The target was thioredoxin from Agaricomycetes.

Target sequence: MTVTVISSLEQFHEVINGDKPVIIDFWATWCGPCKVISPIFEKLAEQFPDAGYYKVDVDEQNEIAQEVSVRAMPTFMAFKNGQKVKEVVGANPSGLQTLISSVTTPSQ

Starting minibinder sequence: ENLSRRERRRREALALMRQMYRRGQYFANTKKVFLEQKKERDDDGDDDDDDDDDDEEWRRQFAQSAKDFLRSMKEKLAKVIRLLRQ

Computed backbone of the complex, before any changes:
Amino acid sequence: MTVTVISSLEQFHEVINGDKPVIIDFWATWCGPCKVISPIFEKLAEQFPDAGYYKVDVDEQNEIAQEVSVRAMPTFMAFKNGQKVKEVVGANPSGLQTLISSVTTPSQ
Amino acid sequence: ENLSRRERRRREALALMRQMYRRGQYFANTKKVFLEQKKERDDDGDDDDDDDDDDEEWRRQFAQSAKDFLRSMKEKLAKVIRLLRQ
Repeated sequence: MTVTVISSLEQFHEVINGDKPVIIDFWATWCGPCKVISPIFEKLAEQFPDAGYYKVDVDEQNEIAQEVSVRAMPTFMAFKNGQKVKEVVGANPSGLQTLISSVTTPSQ
Repeated sequence: ENLSRRERRRREALALMRQMYRRGQYFANTKKVFLEQKKERDDDGDDDDDDDDDDEEWRRQFAQSAKDFLRSMKEKLAKVIRLLRQ
């Protein structure tokens, strides 16, 4: 699996403080639009392998969702060096692709 | 001791009620974002309807979300009631 489930707040902090950019899908089981965009997120993760890709169930991980201030599902957040650098709110495939490519494209 | 058990169940019931409140906020905000995004797209191409099938799938998925959300909330409410009854 290219997209890894985050199962704890400790794991979340380890993941976002790693060496690579991290993109996280914040979703919920009741969220239909989350289900529609999920396979798109998985395809993009294969196309841009220089980042880590994760997902968080906001109903199971209340502390994570509150820490990053998730308000609506789906929300995708990009992290670098432990800090959120970009986000896309709602099921926006083109915005998601732009977010992912922007954090995985190195500056010269 | 007996009071301690009842207080623990009460605290668990309150935690579930807070979770239900947060889930209600997430659902309301998710609906708002969905409606705002659809409205912006309709304004951009108001005379052309070539993409109606894609909008119907997103619309159907959101309607299913409302049904799933309500079912999940009913289950959580039932648990809160059981905890408060003993």

All structures and binding effects described here were predicted by computation, and none was measured experimentally.

## Design 1: Q61E

The binder mutation Q61E scored level with the starting design, which remained the running best. Glutamate lay against the target's G32 and V36 just as the similarly sized glutamine had, suggesting that a negative charge added little at this helix 2 position.

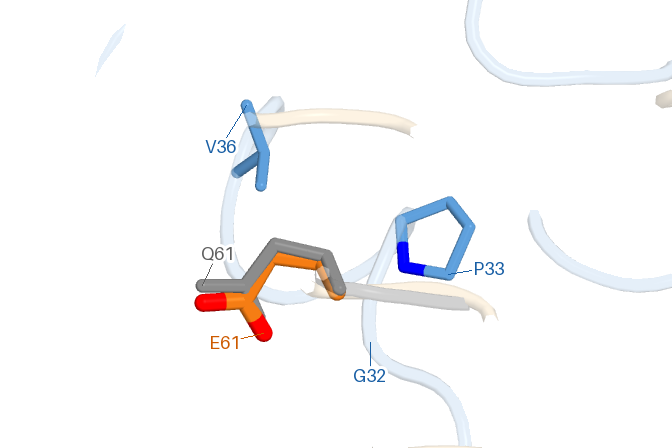
Q61E beside target G32, P33 and V36, with the old side chain in gray, the new one in orange and target residues in blue. These views use one predicted model apiece and draw its polar contacts as dashes; a bond that most other predictions lack is treated as absent in the text.

## Design 2: R22V + K79R

R22V + K79R made no appreciable difference. In helix 1, valine gave up arginine's contacts with target N62 and Q66, and binder Q19 lost its hydrogen bond to the backbone of target D59, so these interactions appeared dispensable. Position 79, in helix 2, had no stable contact with the target before or after.

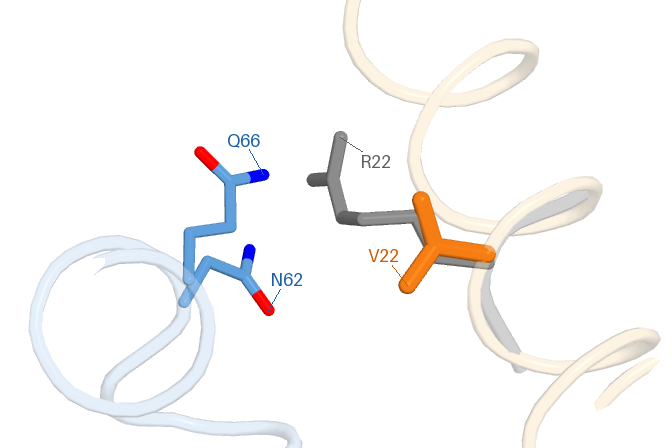
R22V near target N62 and Q66.

## Design 3: R23Y

R23Y scored on a par with the running best. This helix 1 arginine had formed a salt bridge with target D59, whereas tyrosine rested against both D59 and target W30. The added aromatic contact may have offset the lost charge pair.

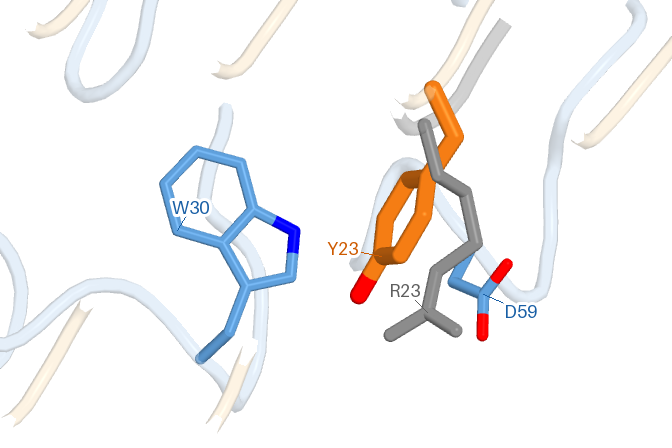
R23Y with target W30 and D59.

## Design 4: R22V + D49G

With R22V + D49G, the design roughly matched the running best. Valine again fell short of target N62 and Q66, and binder Q19 again lost its hydrogen bond. Neither aspartate nor glycine at position 49, in helix 2, engaged the target consistently.

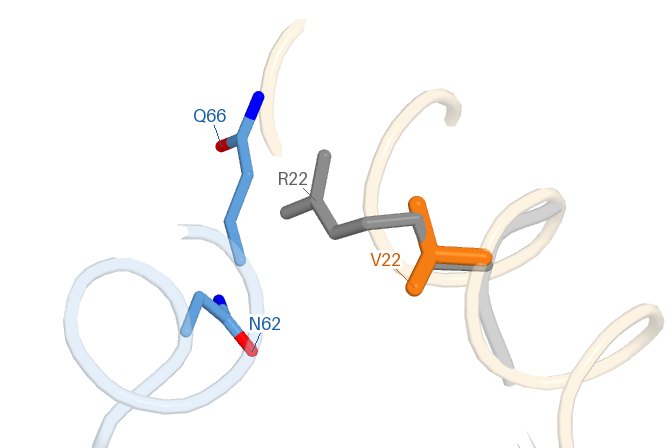
R22V shown with the target's N62 and Q66.

## Design 5: R22H + T30Y

R22H + T30Y scored below the running best. Binder R22 had touched target N62 and Q66, while T30, further along helix 1, had hydrogen-bonded to the backbone of target M73. The mutant could not be placed reliably on the target, so crowding by the larger tyrosine was only a possible explanation.

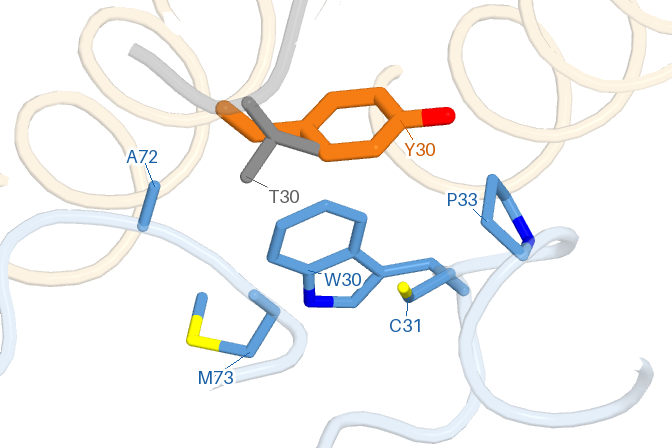
T30Y among target W30, P33, A72 and M73.

## Design 6: F62Y + S65F

The helix 2 pair F62Y + S65F scored about the same as the running best. Serine's hydrogen bonds to the backbone of target W30 and G32 gave way to phenylalanine packing against W30, C31 and P33, perhaps an even trade. Binder W58 and Q61 lost some contact while R23 gained some, and position 62 stayed out of steady contact.

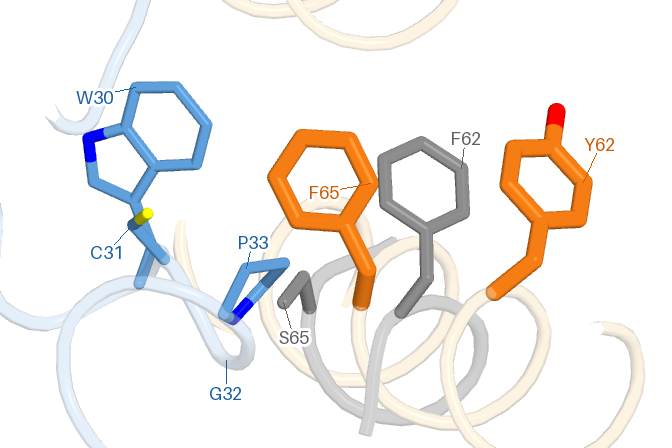
F62Y + S65F beside target W30, C31, G32 and P33.

## Design 7: F34M + S65T

F34M + S65T scored far above the starting design and became the running best. In helix 1, methionine reached target P33, whereas phenylalanine had found no lasting partner. Threonine kept the hydrogen bond to the backbone of target G32 and exchanged the one to W30 for packing. Binder R23 and T30 also settled against W30, although Q19 lost its hydrogen bond and W58 left target P33 and A91. A flexible methionine and threonine's extra methyl group plausibly fitted this largely nonpolar patch better, but neither was tested alone.

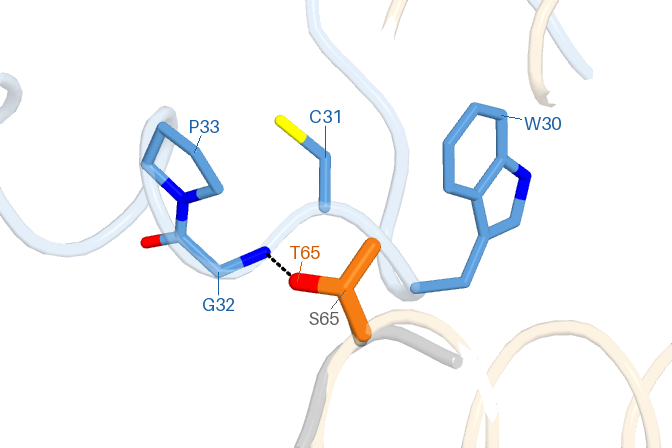
S65T next to target W30, C31, G32 and P33.

## Design 8: F27H + N29Y

F27H + N29Y, both in helix 1, fell below the running best. Histidine still touched target W30, though with a more polar ring than phenylalanine's. Tyrosine stayed against target R71 and A72 but lacked asparagine's hydrogen bond to the R71 backbone. Either change could have been responsible.

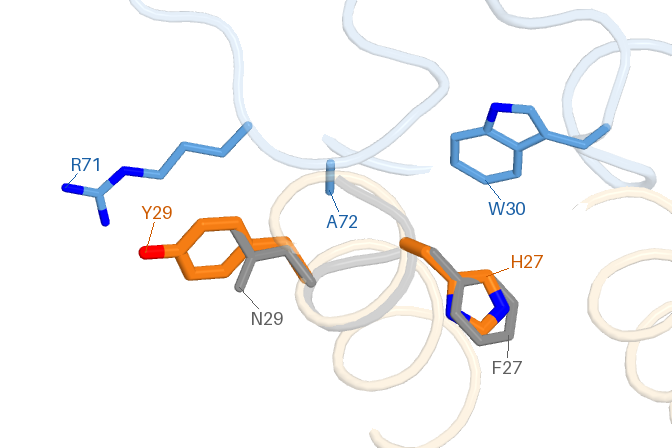
F27H + N29Y with target W30, R71 and A72.

## Design 9: R23E

R23E scored even with the running best. It replaced the salt bridge to target D59 with neighboring negative charges and lost contact with target W30, while binder D68 lost its salt bridge to target K35. Binder Q19 regained its hydrogen bond to the D59 backbone, but the contacts did not fully explain this tolerance.

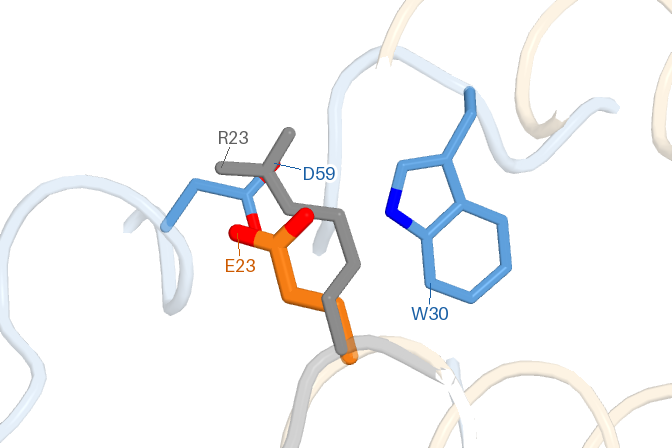
R23E near target W30 and D59.

## Design 10: M34L + T65Q

The design carrying M34L + T65Q scored far below the running best. Binder M34 had touched target P33, and T65 had sat against target W30 and G32, but the mutant had no dependable binding geometry to compare. The longer glutamine or the branched leucine may have fitted this surface poorly.

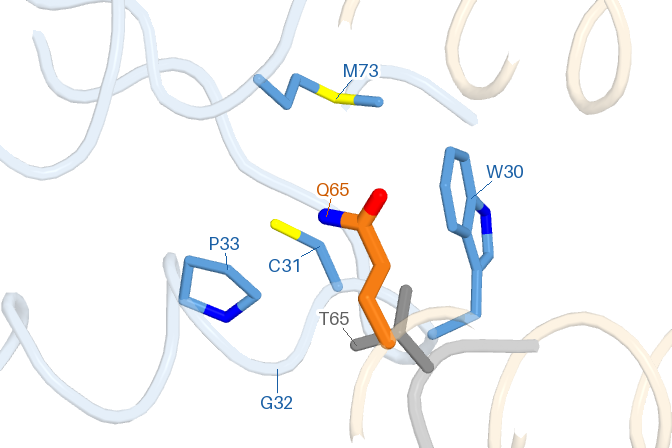
T65Q among target W30, G32, P33 and M73.

## Design 11: Q37Y

On its own, Q37Y scored below the running best. The helix 1 glutamine had leaned on target G90, whereas tyrosine made no persistent contact. A rigid ring was perhaps less able than a flexible chain to follow this target loop.

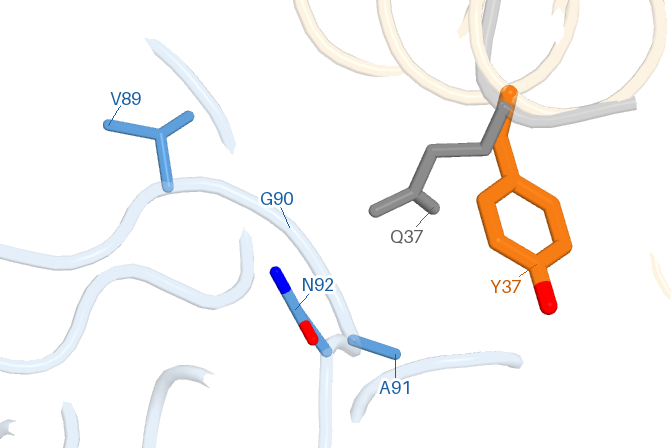
Q37Y beside target V89, G90, A91 and N92.

## Design 12: R22Y + N29R

R22Y + N29R came in below the running best. Tyrosine preserved the packing and hydrogen bond that R22 now made with target Q66. Arginine at position 29, however, lost the hydrogen bond to the backbone of target R71 and put a positive charge near that positive side chain, making it the likelier cause.

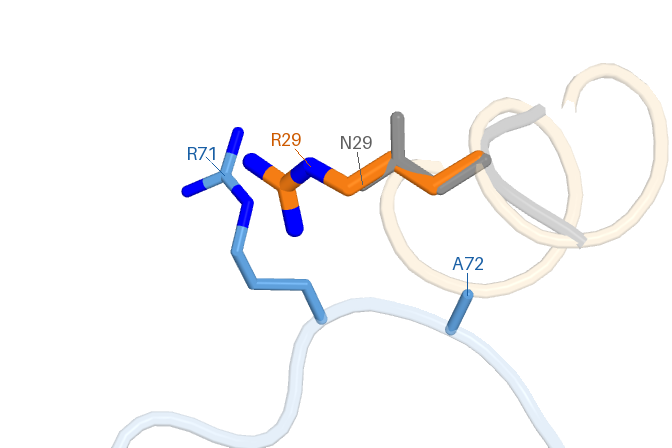
N29R next to target R71 and A72.

## Design 13: F27Y + F69V

Combining F27Y + F69V put the design below the running best. Both positions, one on each binder helix, still touched target W30, but binder R23 and Y26 lost packing against target D59 and V70, respectively. A more polar ring and a smaller side chain may have enclosed the tryptophan less well than the phenylalanines.

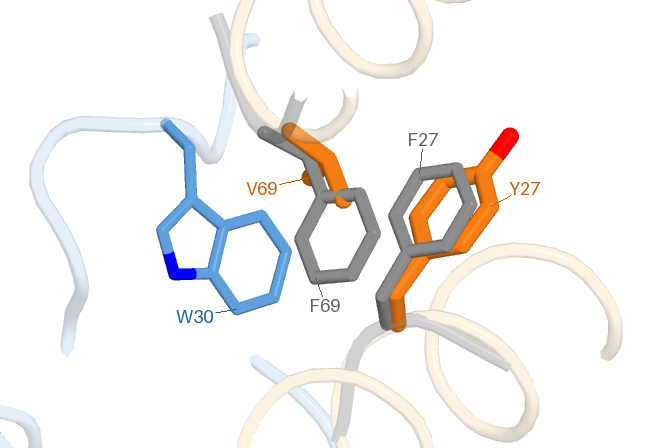
F27Y + F69V around target W30.

## Design 14: T65S + K74E

T65S + K74E scored far below the running best. Serine hydrogen-bonded to the backbone of target W30 but lost threonine's packing on that residue and its bond to target G32. Binder R23, Y26 and Q61 also shed contacts. Position 74, in helix 2, had no regular target partner in either form, which pointed to the missing methyl group without excluding the charge reversal.

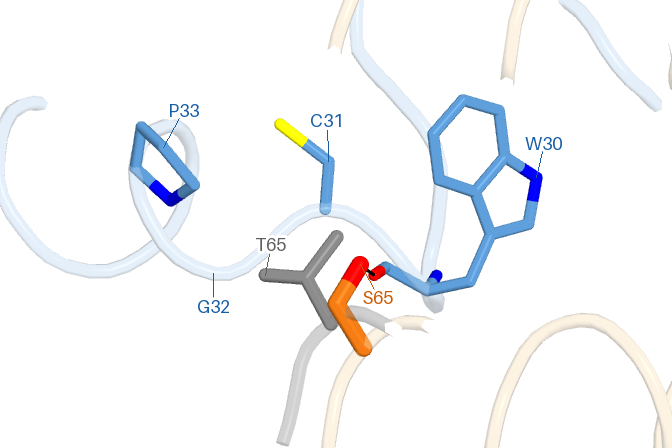
T65S with target W30, C31, G32 and P33.

## Design 15: Q61L

Q61L scored above the running best and was carried forward with F34M + S65T. Glutamine had been touching target G32 and P33, and leucine kept these contacts while extending to V36. A hydrophobic side chain probably suited this nonpolar surface, consistent with the earlier lack of benefit from glutamate.

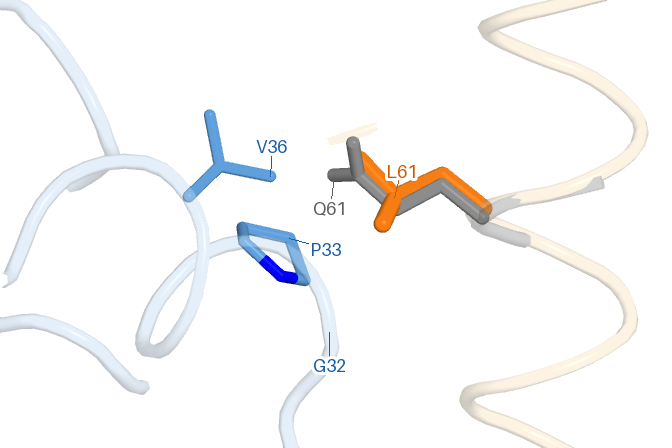
Q61L beside target G32, P33 and V36.

## Design 16: F27I + T65S

F27I + T65S dropped far below the running best. Both original residues had pressed against target W30, and no trustworthy placement emerged for the mutant. Removing an aromatic ring and a methyl group together may have undone the fit around the tryptophan.

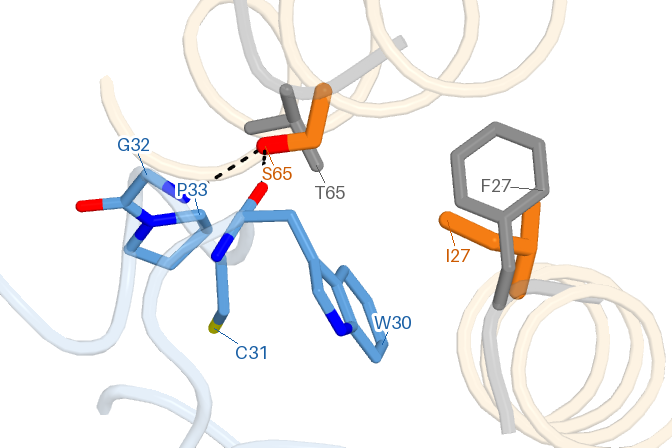
F27I + T65S near target W30, C31, G32 and P33.

## Design 17: A15R + Y26R

The helix 1 pair A15R + Y26R scored above the running best, and both mutations were kept. R26 gave up tyrosine's contacts with target W30 and V58, retained those with V70, R71 and M73, and added a hydrogen bond to the V70 backbone. Arginine's ability to pack along a loop while donating a hydrogen bond may explain the gain. Position 15 made no sustained target contact either way, although its contribution was not tested separately.

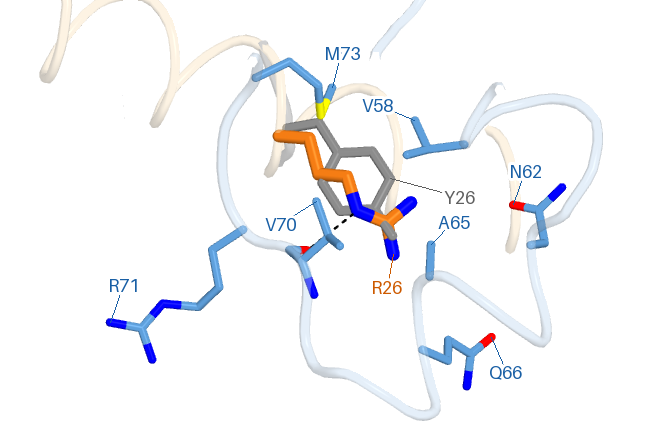
Y26R among target V58, V70, R71 and M73.

## Design 18: Q19A + D52P

Q19A + D52P scored below the running best. Glutamine had rested on target N62, which alanine only grazed. Position 52 had no stable target contact before or after, but proline could have disturbed helix 2, so the cause remained unresolved.

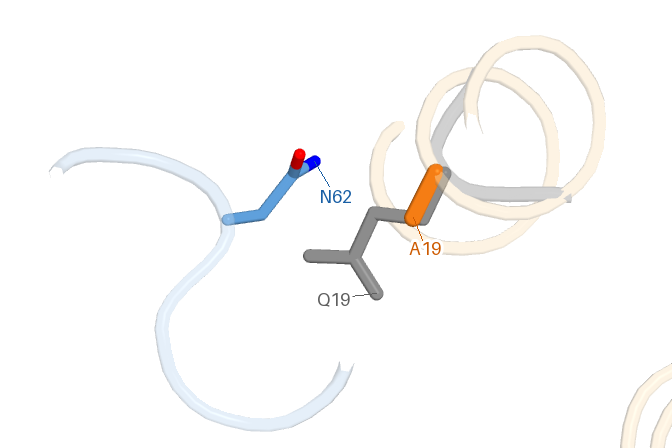
Q19A next to target N62.

## The resulting binder and its interface

The overall best was design 17, which carried A15R + Y26R + F34M + Q61L + S65T. It scored far above the starting design, and its interface was predicted with confidence.

Final sequence: ENLSRRERRRREALRLMRQMYRRGQRFANTKKVMLEQKKERDDDGDDDDDDDDDDEEWRRLFAQTAKDFLRSMKEKLAKVIRLLRQ

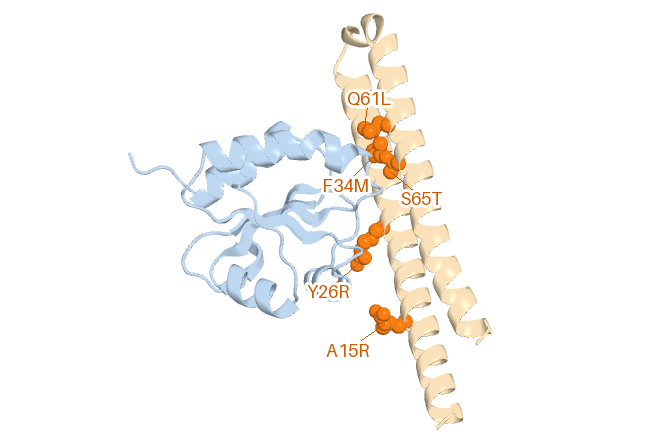
The whole final complex, with the target in pale blue, the binder in pale orange and side chains that differ from the start as orange spheres.

The predictions favored a close, largely nonpolar fit around target W30, supplied by phenylalanines at binder positions 27 and 69 and threonines at 30 and 65. On the adjoining surface, they favored methionine at position 34 against target P33 and leucine at 61 across target G32, P33 and V36. The preferred polar side chains hydrogen-bonded to the target backbone: binder R26 to V70, N29 to R71, T30 to M73 and T65 to G32. Binder positions 22 and 23 appeared more permissive, and the salt bridge to target D59 was dispensable.

The predictions disfavored designs with bulky residues at binder positions 29, 30 or 37, particularly where a backbone hydrogen bond was at stake. They also disfavored those that replaced F27 or F69, exchanged T65 for serine or glutamine, or shortened Q19 while adding a helical proline. Among the gains and losses, only Q61L and Q37Y were isolated, so the other preferences remained inferences from paired mutations.